Client: My target is the bacterial antirestriction protein ArdR, and I have a 71-residue minibinder against it.

Target sequence: MDLKTMIDDASRYREQEALVGKGGVVVFFEGEVQGWVNQLRNPEHWRPGCIAIDERGRTWTTIAGSERDGALMWLANHEL

Starting binder: SSREDRELAAELSYKSLAKGRLSREEGKDLVDILLLHAEVGEKEVEQFLKLIKILPPEDQPEYRAILAAFQ

Computed backbone of the complex, before any changes:
Amino acid sequence: MDLKTMIDDASRYREQEALVGKGGVVVFFEGEVQGWVNQLRNPEHWRPGCIAIDERGRTWTTIAGSERDGALMWLANHEL
Amino acid sequence: SSREDRELAAELSYKSLAKGRLSREEGKDLVDILLLHAEVGEKEVEQFLKLIKILPPEDQPEYRAILAAFQ
């Protein structure tokens, strides 16, 4: 699943869930929407390899740790 | 311990996310913990190469060498 498709899907998900303009991120795993959270927190609640996408198209990936114990960090995929 | 490492990694990763910057020592601590508690295969190396860019340039070569050992 490429990034453009996930950005489009995130926008569609926000429309469906009345989340447009609510900030936060839409979280994906293996190309499938897992949910929305109001801010990036608690990487340990997510397995490594999740992708979070905000309304500006910035993305993060959960890295390190394990599926059993959860990830250790949300790593930004964009320059600040 | 693993639990203490995860708590520190969470604290430092959140600080990095909120402020965009860690101190030199905090950045090294975070990268060390993440490398210790990760299975780094070929696809993960690229992610970790991005990660080490949170460190000052003078600290990056030692971590690139570590990542090279994972191939």

What is the site like?

Consultant: It is a largely hydrophobic patch of ArdR strands, including W60, I63 and L72 to L75, bordered by loops and a short helical stretch. Both the structures and the effects on binding discussed here are computed, not measured.

Client: Does the I33F mutant bind less well than the starting design?

Consultant: Yes, it is predicted to bind less well. I33, in the binder's second helix, only grazes target L72, and with phenylalanine the complex has no reliable arrangement. The ring may be too bulky there. The starting design remains the current lead.

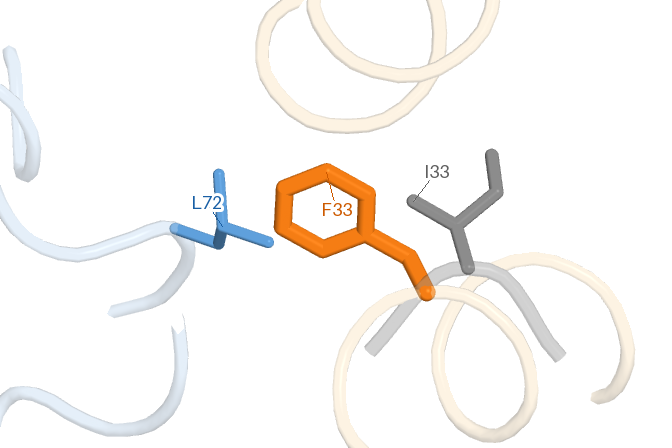
I33F laid onto the earlier pose near target L72, with the old side chain gray, the new one orange and target residues blue. Each close-up shows one of several predicted models, with close polar atoms joined by dashes; only those that persist from model to model count as bonds in the text.

Client: Would S16V leave it binding any differently?

Consultant: Yes, more strongly, as modelled. S16 in the first helix has no consistent partner, whereas valine rests against target M73, probably adding hydrophobic burial. This mutant becomes the current lead.

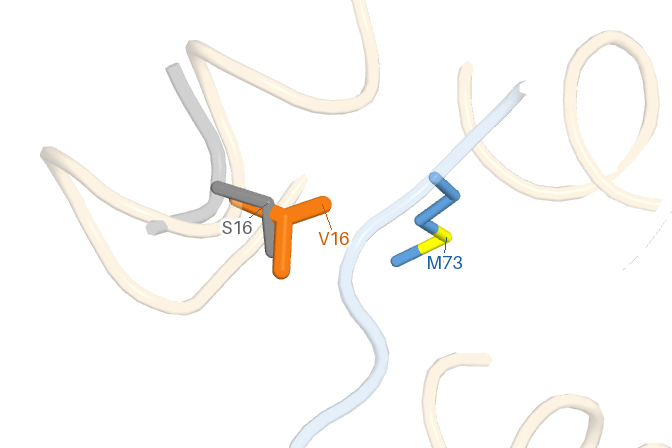
S16V beside target M73.

Client: With A38E, does it still hold on as well?

Consultant: No, its predicted hold is far weaker. A38, in a binder loop, sits against target A64, and glutamate leaves the docking uncertain. A long, charged side chain probably fits that spot poorly.

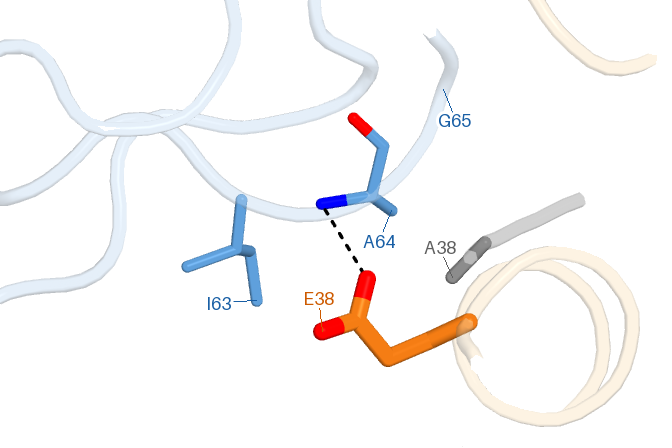
A38E with target I63, A64 and G65.

Client: How does Q47M compare with the current lead?

Consultant: It is expected to bind far more weakly. Q47 in the third helix lies against target I63, while methionine yields no dependable binding mode. The contacts don't explain why, given that hydrophobic neighbor.

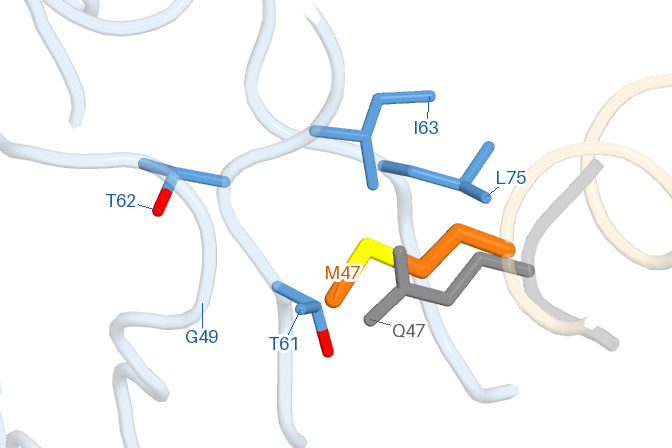
Q47M with target G49, T61, T62, I63 and L75.

Client: Does H37R bind less well?

Consultant: Yes, by prediction. The backbone of binder H37 hydrogen-bonds to that of target G65; arginine loses this bond and leans on target L72. Binder L34 also leaves target I63, though contacts form elsewhere, so no single cause stands out.

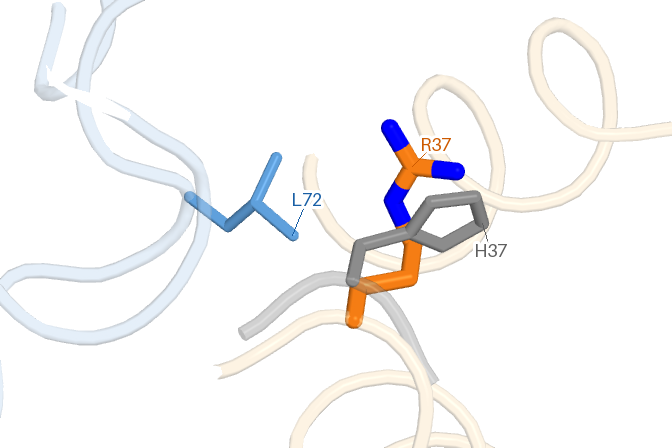
H37R beside target L72.

Client: Would L34A+A38S change the binding?

Consultant: Yes, it is computed to be weaker. L34 in the second helix nestles among target I63, A64, L72 and M73, which alanine scarcely reaches. Binder S38 keeps target A64 and adds a hydrogen bond to the target's G65 backbone. Lost packing probably outweighs that bond, but neither substitution is tested alone.

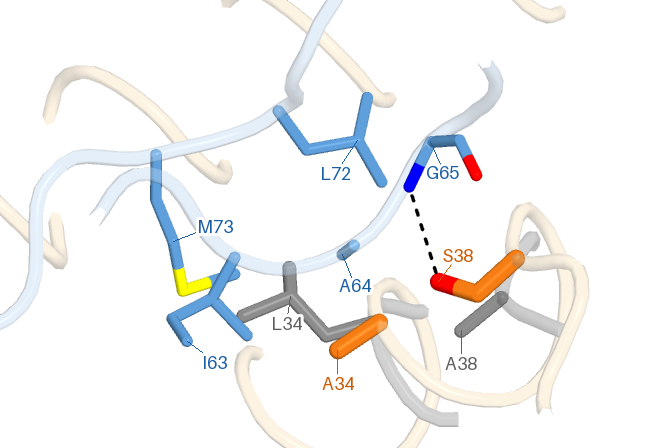
L34A+A38S with target I63, A64, G65, L72 and M73.

Client: Does L34A+H37N hold on as well as the current lead?

Consultant: No, far less well in the predictions. Alanine again gives up the leucine's packing, while N37 keeps the backbone bond to target G65 and touches target L72. Both pairs share L34A, which casts suspicion on it without isolating it.

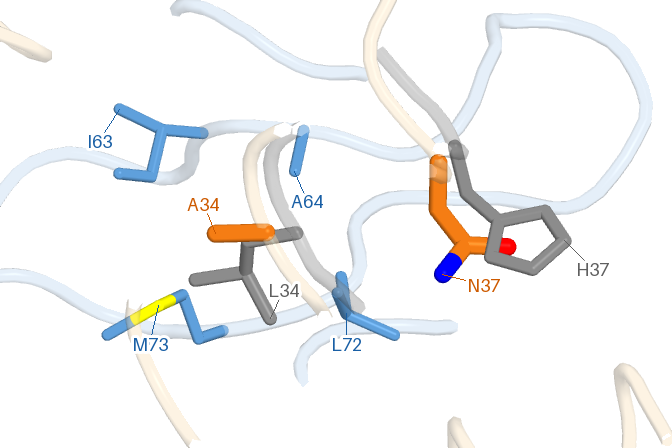
L34A+H37N with target I63, A64, L72 and M73.

Client: Describe how Y14N binds by comparison.

Consultant: Far more tightly, as predicted. Like tyrosine, asparagine in this first-helix position touches target R41 and hydrogen-bonds to the target's N42 backbone, but it adds another bond to N42. The smaller residue may let the helix settle closer: binder R6 gains a salt bridge with target D69, and binder A9 and A10 reach target L72 and P43, respectively. Some contacts go, including the backbone bond to target G65. This is now the current lead.

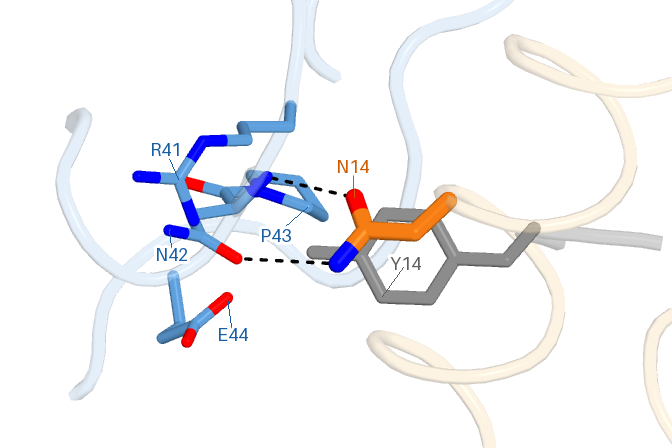
Y14N with target R41, N42, P43 and E44.

Client: Does F70M bind less well than that?

Consultant: Yes, the modelled binding is far weaker. Neither residue at this fourth-helix position steadily touches ArdR, yet binder A10 and S13 lose target P43, and S13 loses its bond to the target's W74 backbone. F70 may support the binder's own fold.

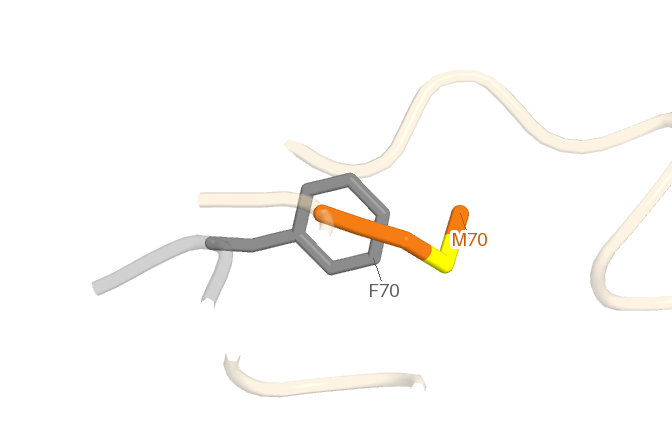
F70M, with the old binder laid onto the new pose and no target residue close enough to draw.

Client: Would R6K make any difference?

Consultant: Yes, predicted binding is much weaker. R6 in the first helix lies along target D69 and L72 and forms a salt bridge with D69. Lysine keeps only L72, and other contacts along the helix disappear. Positive charge alone seems insufficient without arginine's reach and broad tip.

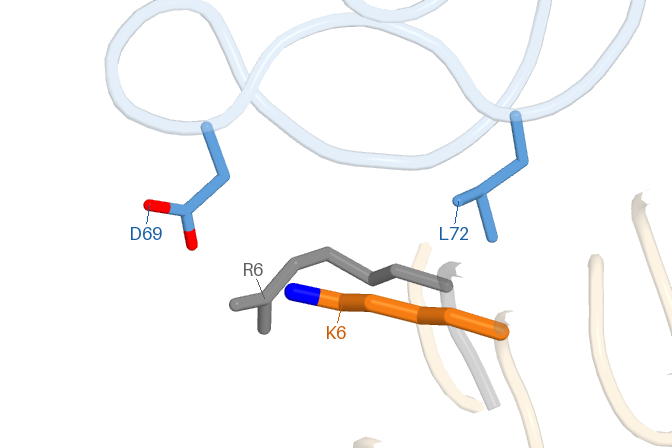
R6K with target D69 and L72.

Client: Does A10S+L34V still hold on as well?

Consultant: Yes, and it is predicted to hold even better. S10 keeps alanine's contact with target P43 and adds a hydrogen bond to target E44. V34 retains target I63 and M73 but releases L72, while binder H37 picks up that leucine and regains its bond to target G65. Either substitution could be responsible, and both enter the current lead.

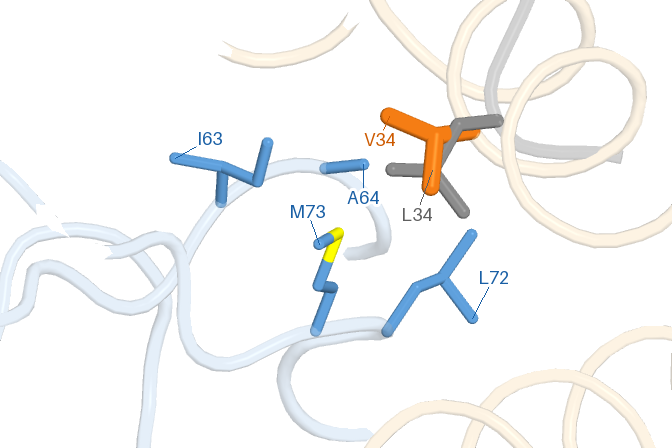
L34V with target I63, A64, L72 and M73.

Client: How does N14E compare?

Consultant: It is computed to bind far more weakly. Glutamate keeps neither the asparagine's contact with target R41 nor its hydrogen bonds to target N42. The nearby arginine might suggest a salt bridge, but none appears; a short, neutral amide seems to suit this loop better.

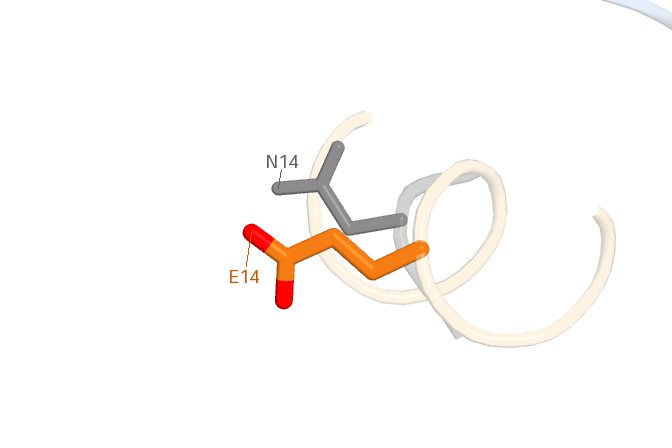
N14E, with the old binder laid onto the new pose and no target residue near enough to show.

Client: Does A38R+L51P bind less well than the current lead?

Consultant: Yes, far less well by prediction. Binder A38 ordinarily meets target A64, and binder L51 covers target M73 and L75, but this mutant finds no convincing placement. Arginine may crowd the site, proline may disrupt the third helix, or both.

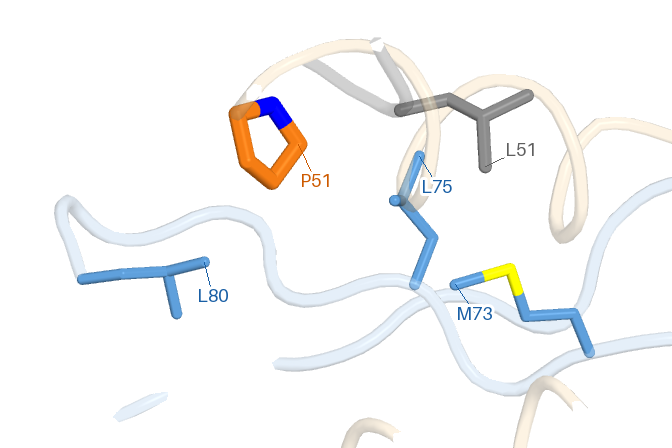
L51P laid onto the earlier pose, with target M73, L75 and L80.

Client: Would N14H bind any differently?

Consultant: Yes, it is expected to be much weaker. Histidine still touches target R41 but loses the bonds to target N42, and binder R6 loses its salt bridge. The ring presumably cannot place its polar atoms where asparagine does.

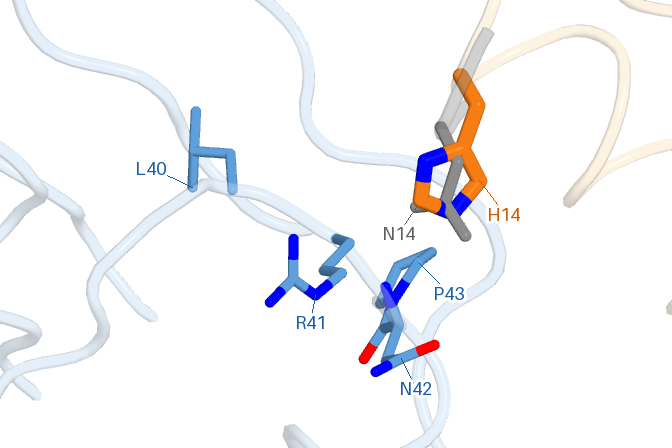
N14H with target L40, R41, N42 and P43.

Client: Does R6T+A9I keep the same hold?

Consultant: No, the modelled hold is far weaker. Binder R6 and A9 both rest on target L72, and the mutant cannot be placed with confidence. Threonine cannot form the salt bridge to target D69, and isoleucine may crowd the helix, but their effects aren't separable.

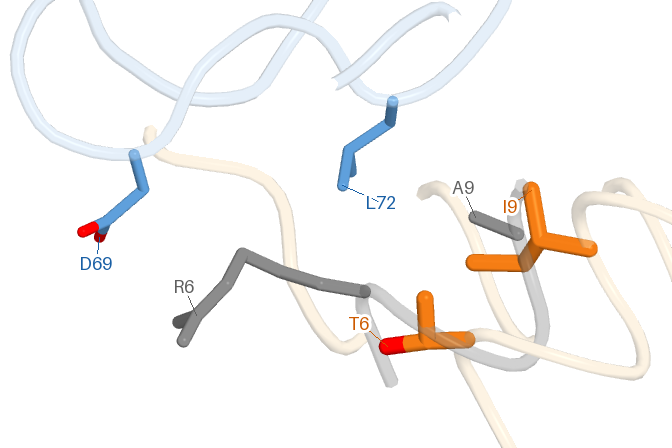
R6T+A9I with target D69 and L72.

Client: How does L17Q bind relative to the current lead?

Consultant: More weakly, in the predictions. L17 in the first helix fits against target L40, W60 and W74, while glutamine keeps only L40. A polar amide is probably a poor match for those tryptophans.

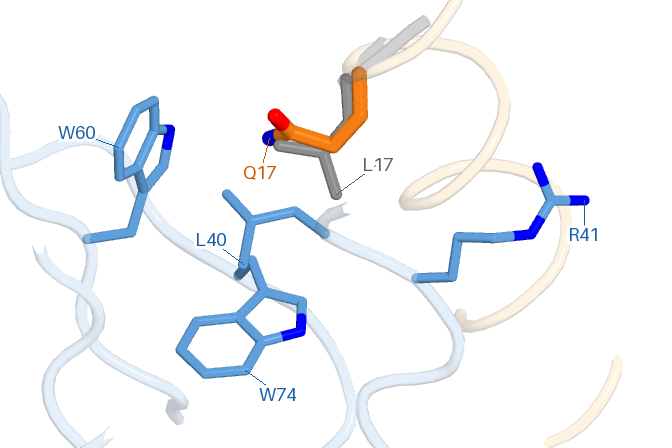
L17Q with target L40, R41, W60 and W74.

Client: Does K50R bind less well?

Consultant: No, it is predicted to bind about as well. K50 in the third helix just brushes target L75, A76 and N77. Arginine contacts and hydrogen-bonds to N77, but a bond at the rim may add little when water competes for it. The current lead keeps lysine.

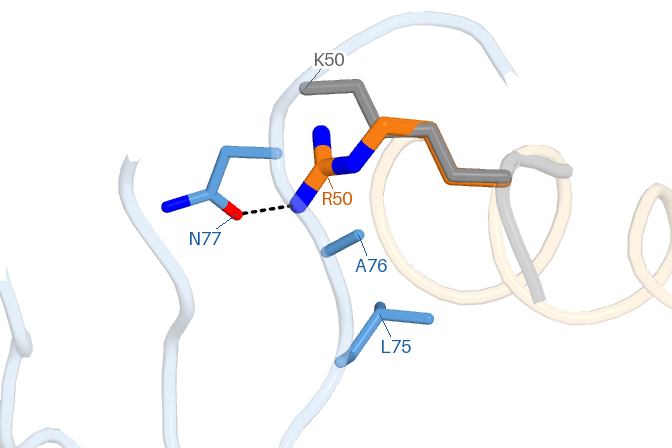
K50R with target L75, A76 and N77.

Client: Would I33A+H37F alter the binding?

Consultant: No, computed binding is essentially unchanged. A33 skims target L72 as isoleucine does, and F37 preserves both histidine's contact with L72 and its backbone bond to target G65, which needs no polar side chain. Binder A38 loses target A64 without evident cost. The pair is not carried forward.

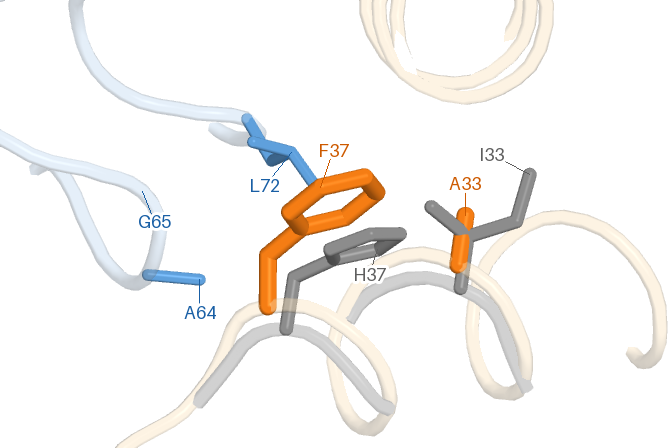
I33A+H37F with target A64, G65 and L72.

Client: Which design is best overall?

Consultant: The one carrying A10S+Y14N+S16V+L34V. It has a confidently modelled interface and is predicted to bind far better than the starting design.

Its sequence: SSREDRELASELSNKVLAKGRLSREEGKDLVDIVLLHAEVGEKEVEQFLKLIKILPPEDQPEYRAILAAFQ

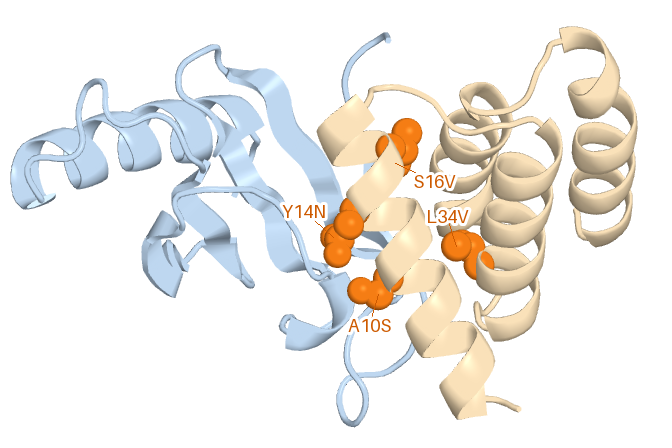
The whole final complex, with the target pale blue, the binder pale orange and side chains that differ from the start as orange spheres.

Client: So what does ArdR want from a binder?

Consultant: The predictions favor a first helix with well-matched polar groups: arginine at 6 for target D69, asparagine at 14 for target N42, and possibly serine at 10 for target E44, with S13 bonding to the target's W74 backbone.

They also favor hydrophobic cover. Binder L17 fits the target's tryptophans, and binder L30, V34 and L51 gather around target M73. Valine is preferred to serine at 16, although its M73 contact is not a steady feature of the final complex. Alanine at 38 and glutamine at 47 suit target A64 and I63, and binder F70 is worth keeping despite lying outside the interface.

Arginine at 50 and the I33A+H37F pair are tolerated. The predictions disfavor lysine at 6, rings or glutamate at 14, glutamine at 17, phenylalanine at 33, arginine at 37, glutamate at 38 and methionine at 47 or 70. Alanine at 34 and proline at 51 also look worth avoiding, though that evidence comes only from paired substitutions.